Design review of a nanobody against a Microbacteriaceae 3-hydroxyacyl-CoA dehydrogenase

Target sequence, possibly a single domain of the enzyme: MPDPRPLVTNLARCVIEILAGARDIEQIARWVSDEVYRHLLKRCVLATRARSARSASAPRPTFSVGAVRLTEPDAGVVEAVVVMHGRARSRAVAIRLEAMGARWRATAIHVL

Starting nanobody sequence: QVQLVESGGGLVQAGGSLRLSCAASGRTDEILAVGWFRQAPGKEREFVAAINFLDDSTYYADSVKGRFTISRDNAKNTVYLQMNSLKPEDTAVYYCAAINDLDFDGAKESDYAYWGQGTQVTVSS

Structure prediction before any mutation:
Amino acid sequence: MPDPRPLVTNLARCVIEILAGARDIEQIARWVSDEVYRHLLKRCVLATRARSARSASAPRPTFSVGAVRLTEPDAGVVEAVVVMHGRARSRAVAIRLEAMGARWRATAIHVL
Amino acid sequence: QVQLVESGGGLVQAGGSLRLSCAASGRTDEILAVGWFRQAPGKEREFVAAINFLDDSTYYADSVKGRFTISRDNAKNTVYLQMNSLKPEDTAVYYCAAINDLDFDGAKESDYAYWGQGTQVTVSS
């Protein structure tokens, strides 16, 4: 299996950007399960309605990646927590990956 | 950020071989793909080969298929371009480049965020 660290780091950034309205969810659709996709889409609809008066997209939030913790509770399963450091506060993103053939796919994502 | 350093360029006779290396440092945990591009004098920079770190798939320009092989060594944060059966038209500066965004096309130059300084490859007839 490929190293999961690049995927979890990038998914964490993308999810924060998606929820802020700064990234199209379709840009990560191939890396998430249908369940995760629908969950994120519901969150995006609420956020998009609040922001839509002035632009087609919000400015991209600035975050840097902090700590990344990975565990492998079972074969073909990775559980990760990625800390993201923003200007005002830090956020943690919890991600579950499951193997799907030769690649990882996120089956759960929670912003904490 | 990510720094990329190419090495392994040089002068070789037609039909010969070279192996280029692209060593990555810095925030390498964000790299999703590495590609090689080349620019001959008076020409536009063109795609050569790429490797996707998320599924280990590889892509090649038609002009190098069967002759060039891209590979990586995860332990060393290094990507290699093995160039066999070299031709004079392969003469160029070779650049490695890296992608750090999930919305990418490995053959598309504009999707690459980080670039090396380049290494010269000269193939004599």
């Amino acid at each position: 299996m490929p190293d999961p660290r690049p995927l979890v780091t990038n998914l964490a950034r993308c999810v924060i950007e998606i929820l802020a309205g700064a990234r199209d969810i379709e840009q990560i659709a191939r890396w998430v399960s249908d369940e995760v996709y629908r969950h994120l889409l519901k969150r995006c609809v609420l956020a998009t309605r609040a922001r839509s008066a002035r632009s087609a997209s919000a400015p991209r939030p600035t975050f840097s990646v902090g700590a990344v913790r990975l565990t492998e509770p079972d074969a073909g399963v990775v559980e990760a927590v990625v800390v993201m450091h923003g200007r005002a506060r830090s956020r943690a993103v919890a991600i579950r990956l499951e193997a799907m053939g030769a690649r990882w796919r996120a089956t759960a994502i929670h912003v904490l | 950020q990510v720094q990329l350093v190419e090495s392994g360029g040089g002068l070789v006779q037609a039909g010969g071989s070279l192996r280029l290396s692209c060593a990555a440092s810095g925030r390498t945990d964000e790299i999703l793909a590495v590609g090689w591009f080349r620019q001959a004098p008076g020409k536009e920079r063109e795609f050569v080969a790429a490797i996707n770190f998320l599924d280990d798939s590889t892509y090649y320009a038609d002009s190098v298929k069967g002759r060039f092989t891209i590979s990586r060594d995860n332990a060393k944060n290094t990507v290699y371009l093995q160039m066999n059966s070299l031709k004079p038209e392969d003469t160029a500066v070779y650049y490695c480049a890296a992608i750090n965004d999930l919305d990418f096309d490995g053959a598309k130059e504009s999707d690459y965020a980080y670039w090396g300084q380049g290494t010269q490859v000269t193939v004599s007839s």

The site on the dehydrogenase was mostly helical, spanning Arg5 to Cys14 and Gln27 to Trp31, with the N-terminus, the loop residue Arg23 and a strand around Val65 also involved. In the starting nanobody's CDR1, Glu30 lay against target Thr9, made a backbone hydrogen bond to Asn10 and formed a salt bridge with Arg13, while Leu32 rested on target Pro6 and Asn10. Leu54 of CDR2 met target Leu7 and Trp31. In CDR3, Asp101 paired with target Arg23, Asp103 lay against target Gln27, and Leu102 sat among target Asn10, Leu11, Cys14, Ile28 and Trp31.

All substitutions were in the nanobody, which is numbered sequentially rather than by an antibody scheme. Nothing was tested at the bench, so every structure and change in binding is a computed prediction. Each step was compared with the best design so far, called the reference.

Step 1, p.Leu102Ile, made predicted binding stronger and became the reference. Isoleucine kept the contacts with target Cys14, Ile28 and Trp31 but gave up Asn10 and Leu11. Nanobody Leu54 gained target Pro6, and nanobody Glu30 lost its hydrogen bond. The β-branched side chain may have suited this hydrophobic patch better, though the contacts alone did not explain the gain.

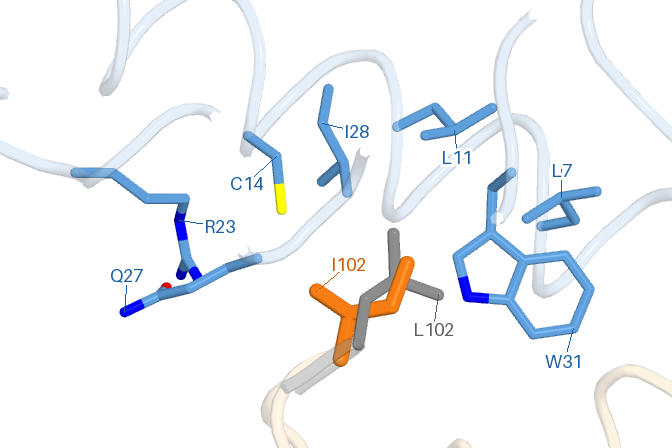
The p.Leu102Ile substitution, with the old side chain in gray, the new one in orange and target residues, including Cys14, Ile28 and Trp31, in blue. Throughout, dashed lines are the polar contacts of just the one model drawn; the text counts only contacts that most of the models share.

Step 2 combined p.Asp56Arg with p.Asp103Phe; predicted binding was stronger, and both were kept. Where Asp56 had touched target Pro2, arginine lay along Met1 and hydrogen-bonded to its backbone. Phe103 met target Gln27, as the aspartate had. Nanobody Glu30 recovered its hydrogen bond, and nanobody Asp55 gained a salt bridge to target Arg30. This step alone could not apportion the credit.

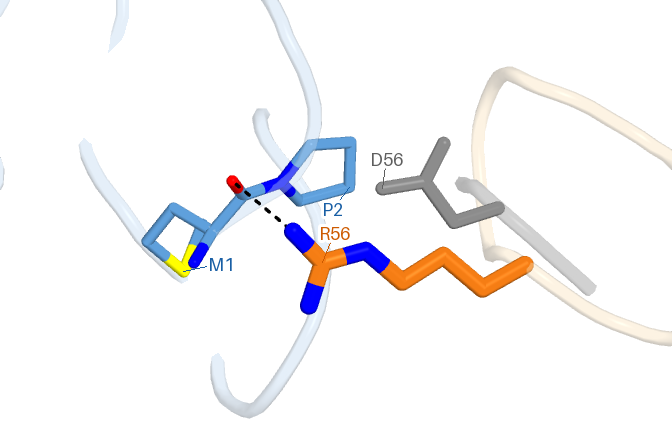
The p.Asp56Arg substitution beside target Met1 and Pro2.

In step 3, p.Glu30Asp and p.Leu32Phe together left predicted binding far weaker. The variant could not be placed reliably, so its contacts were unknown. A shorter acid might have fallen short of target Arg13, or the ring might have crowded target Pro6 and Asn10.

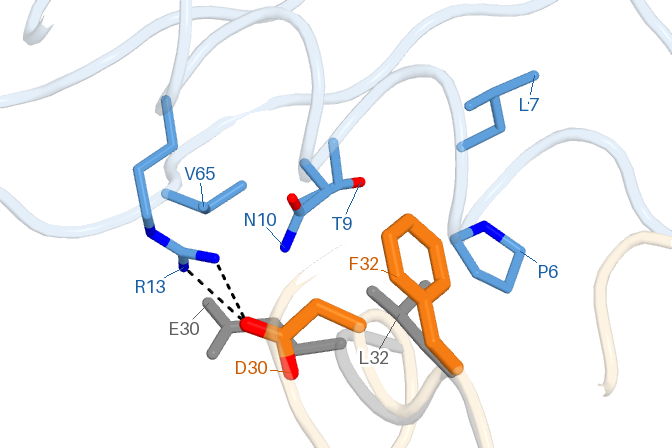
The p.Glu30Asp and p.Leu32Phe substitutions near target Pro6, Thr9, Asn10 and Arg13.

Step 4 tried p.Phe103Ile, and predicted binding was weaker. Isoleucine still reached target Gln27, but the neighboring nanobody Ile102 lost a contact with target Leu11 that it had regained in the reference. Phenylalanine, which stayed, may have supported the loop better by laying a flat ring against the glutamine.

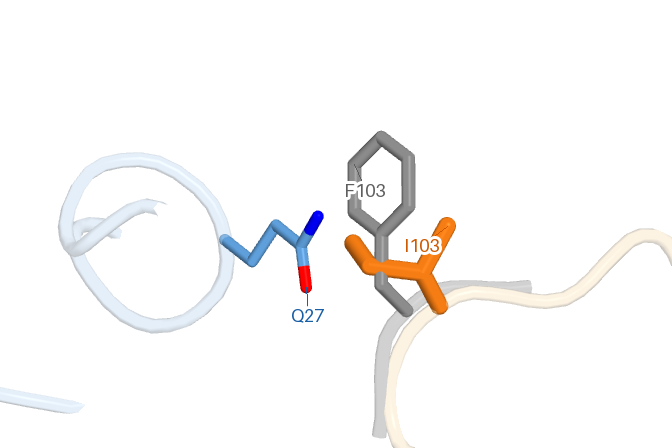
The p.Phe103Ile substitution beside target Gln27.

Step 5 paired p.Asp29Glu with p.Leu32His and gave much weaker predicted binding. In the reference, Asp29 had rested on target Arg5, and Leu32 on target Pro6 and Asn10; the variant had no dependable binding geometry. A polar ring at position 32 was a plausible cause, but its effect was not separated from that of the longer acid.

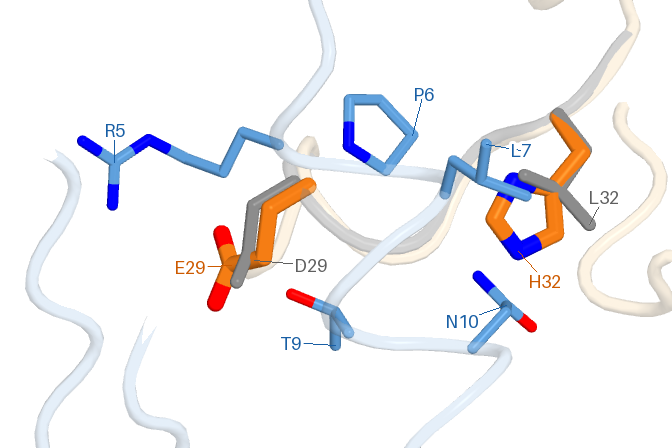
The p.Asp29Glu and p.Leu32His variant, laid onto the reference pose, near target Arg5, Pro6 and Asn10.

With p.Leu54Ile in step 6, predicted binding became far weaker. Isoleucine touched target Leu7 and Trp31 just as leucine had, and nanobody Asp55 even added a contact with target Arg103, so the contacts did not account for the loss. Because the two residues are isomers, the result suggested a need for leucine's particular shape.

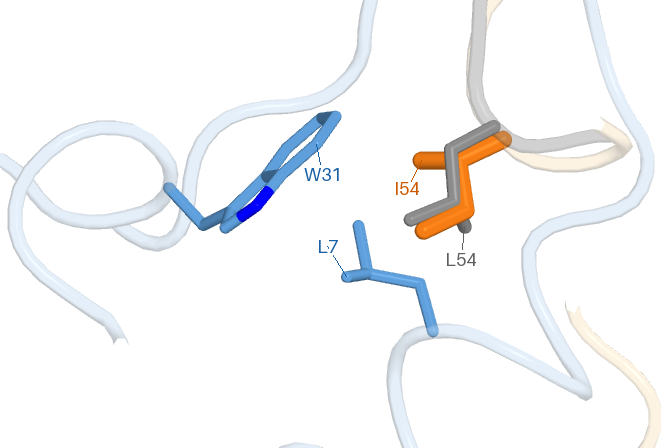
The p.Leu54Ile substitution with target Leu7 and Trp31.

Step 7 introduced p.Asp55Tyr and p.Asn100Thr, which greatly weakened predicted binding. No trustworthy arrangement of the complex emerged. Tyrosine removed the charge that had paired with target Arg30, whereas Asn100 had only grazed target Asn10 and Arg13. The lost salt bridge, a reshaped CDR3 or both could have been responsible.

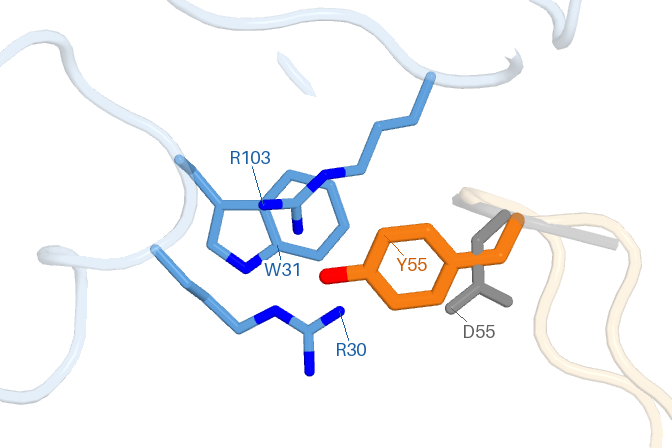
The p.Asp55Tyr substitution, overlaid on the reference pose, with target Arg30, Trp31 and Arg103.

Step 8, p.Ile31Leu, left predicted binding about the same and was not kept. Both side chains merely brushed target Pro6, which probably gave the exchange little to affect.

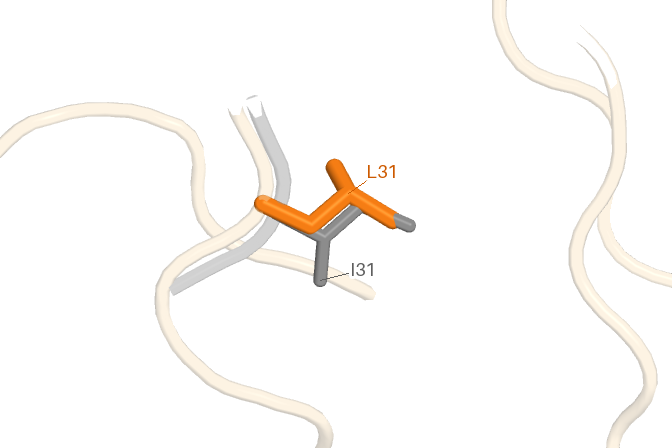
The p.Ile31Leu substitution, with no target residue near enough to be drawn.

In step 9, p.Leu54Ser made predicted binding far weaker. The model could not settle on a placement for the nanobody. Small, polar serine presumably could not replace the hydrophobic surface that leucine had offered to target Leu7 and Trp31.

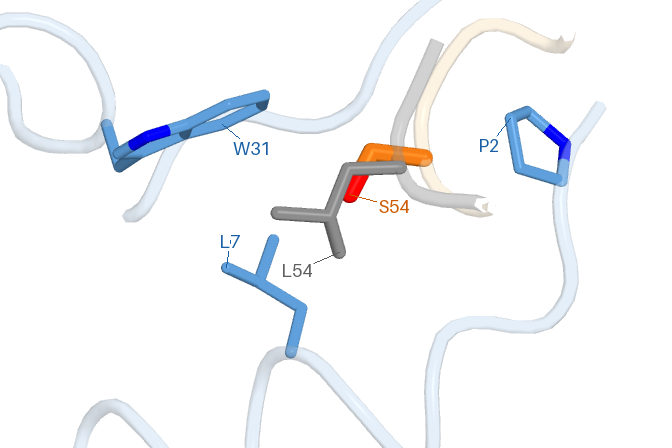
The p.Leu54Ser variant, laid onto the reference pose, near target Pro2, Leu7 and Trp31.

After p.Leu54Gly in step 10, predicted binding was again much weaker, and the placement was uncertain. Glycine left no side chain to cover target Leu7 and Trp31. Taken with isoleucine and serine, this implied that the position needed both nonpolar bulk and a matching shape.

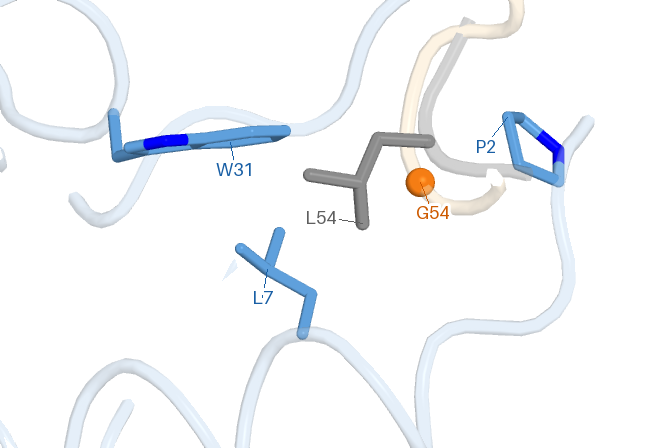
The p.Leu54Gly substitution near target Pro2, Leu7 and Trp31.

Step 11 tried p.Leu32Val; predicted binding was far stronger, and the variant became the reference. Leucine had pressed against target Pro6 and Asn10, whereas valine only skimmed them, and nanobody Leu54 regained a contact with target Pro6 that had been lost in step 2. The smaller residue may have relieved crowding and let CDR2 settle against the helix. That reading also fitted the losses with phenylalanine and histidine here, although neither was tried alone.

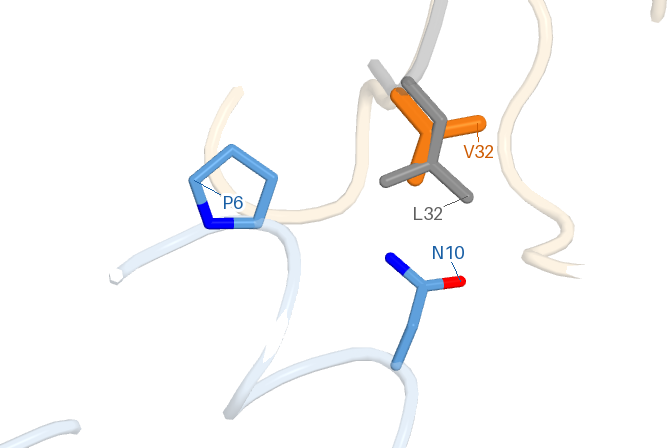
The p.Leu32Val substitution beside target Pro6 and Asn10.

With p.Arg27Tyr in step 12, predicted binding hardly moved, and the reference stood. Arginine's hydrogen bond to the backbone of target Val65 gave way to tyrosine packing against that residue. Nanobody Asp29 gained a salt bridge to target Arg5, while nanobody Glu30 lost touch with target Thr9 and Val65. These changes may have roughly cancelled.

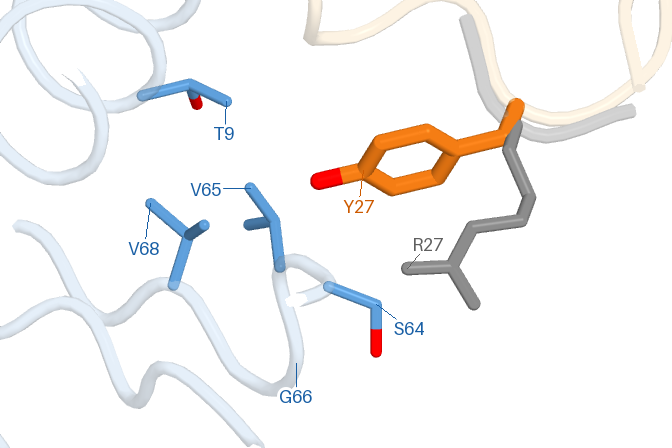
The p.Arg27Tyr substitution near target Ser64, Val65 and Gly66.

Step 13, p.Asp29Thr, made no appreciable difference to predicted binding and was set aside. Aspartate had leaned on target Arg5, while threonine made only glancing contact with Arg5, Pro6 and Thr9. The negative charge apparently contributed little despite the nearby arginine.

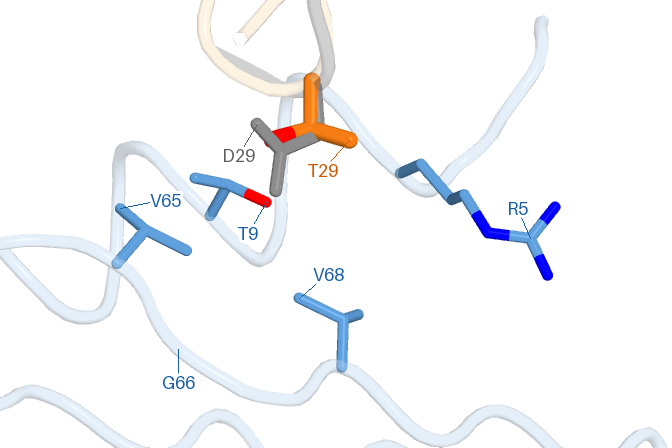
The p.Asp29Thr substitution near target Arg5, Thr9 and Val65.

Step 14 brought together p.Glu30His and p.Ile102Glu, and predicted binding was far weaker. The complex could not be modelled with confidence. Histidine removed the acid that had paired with target Arg13, and glutamate put a charge where isoleucine had met target Leu11, Cys14 and Trp31. Either could have been costly, since burying an unpaired charge and breaking a salt bridge both tend to be unfavorable.

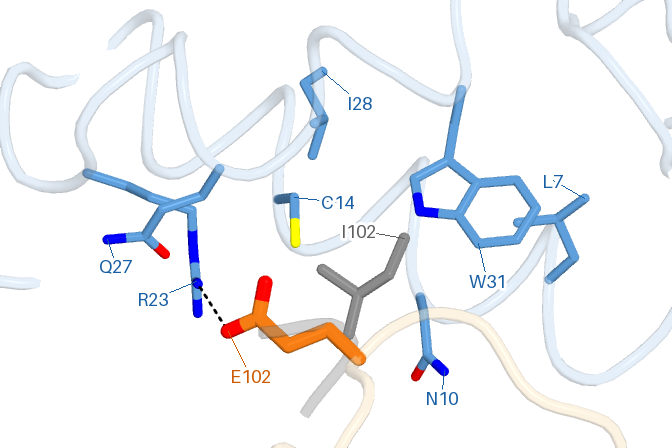
The p.Ile102Glu substitution among target residues including Cys14, Ile28 and Trp31.

In step 15, p.Arg56Asp restored the starting residue and left predicted binding essentially unchanged, so arginine stayed. Aspartate kept target Pro2 but lost Met1. Nanobody Asp55 and Ile102 picked up target Trp31 and Ile28, respectively, while CDR1 lost contacts with target Arg5, Thr9 and Asn10. Arginine's dispensability pointed to Phe103 as the likelier source of the gain in step 2, though position 32 had changed in between.

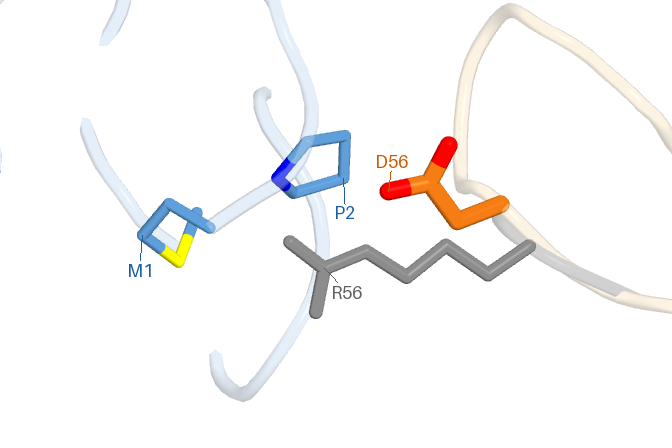
The p.Arg56Asp substitution beside target Met1 and Pro2.

Step 16 tried p.Asp29Ser, which left predicted binding about level and was not adopted. Serine gave up aspartate's contact with target Arg5 and only brushed Pro6 and Thr9. Like threonine, it suggested that a small neutral residue served about as well here.

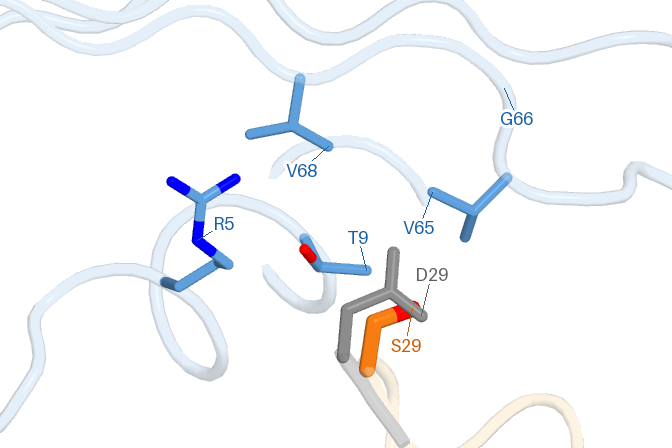
The p.Asp29Ser substitution near target Arg5, Thr9 and Val65.

In step 17, p.Asp55Asn weakened predicted binding. The salt bridge to target Arg30 disappeared, asparagine found no lasting partner, and nanobody Glu30 slipped off target Thr9 and Val65. Since asparagine is nearly the same size as aspartate, the charge was probably what mattered.

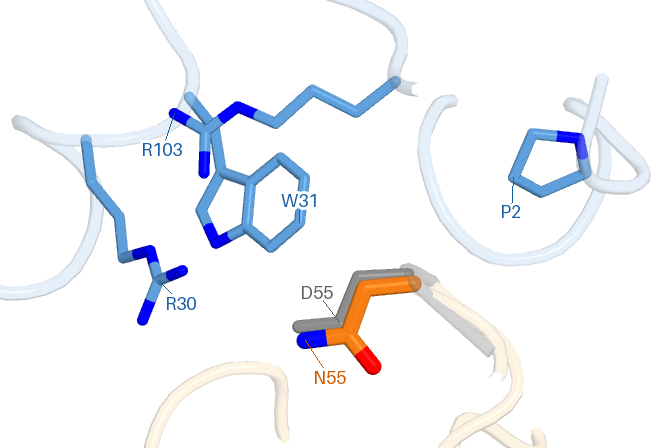
The p.Asp55Asn substitution with target Arg30, Trp31 and Arg103.

The best design was the reference set in step 11, carrying p.Leu32Val, p.Asp56Arg, p.Leu102Ile and p.Asp103Phe. Its predicted binding was far stronger than that of the starting nanobody, and its interface was modelled with confidence.

Final nanobody sequence: QVQLVESGGGLVQAGGSLRLSCAASGRTDEIVAVGWFRQAPGKEREFVAAINFLDRSTYYADSVKGRFTISRDNAKNTVYLQMNSLKPEDTAVYYCAAINDIFFDGAKESDYAYWGQGTQVTVSS

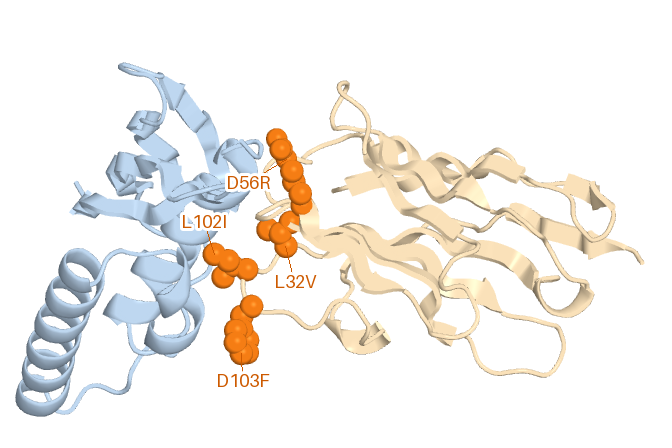
The whole final complex, with the target in pale blue, the nanobody in pale orange and the side chains that differ from the start as orange spheres.

Overall, the predictions favored closely fitted hydrophobic side chains against the target's helices: leucine at nanobody position 54 for target Pro6, Leu7 and Trp31, and isoleucine at 102 for target Leu11, Cys14 and Trp31. They preferred a compact valine at 32 and phenylalanine at 103, the latter against target Gln27. Around these, nanobody Glu30, Asp55 and Asp101 paired with target Arg13, Arg30 and Arg23, respectively, although only Asp55 was changed alone and Asp101 was never varied. Nanobody positions 27, 29, 31 and 56 tolerated the replacements tried singly. The predictions argued against replacing Leu54, even with its isomer, and against neutralizing Asp55. On the less certain evidence of paired substitutions, they also discouraged a ring at 32, a charge at 102 and changes to Glu30.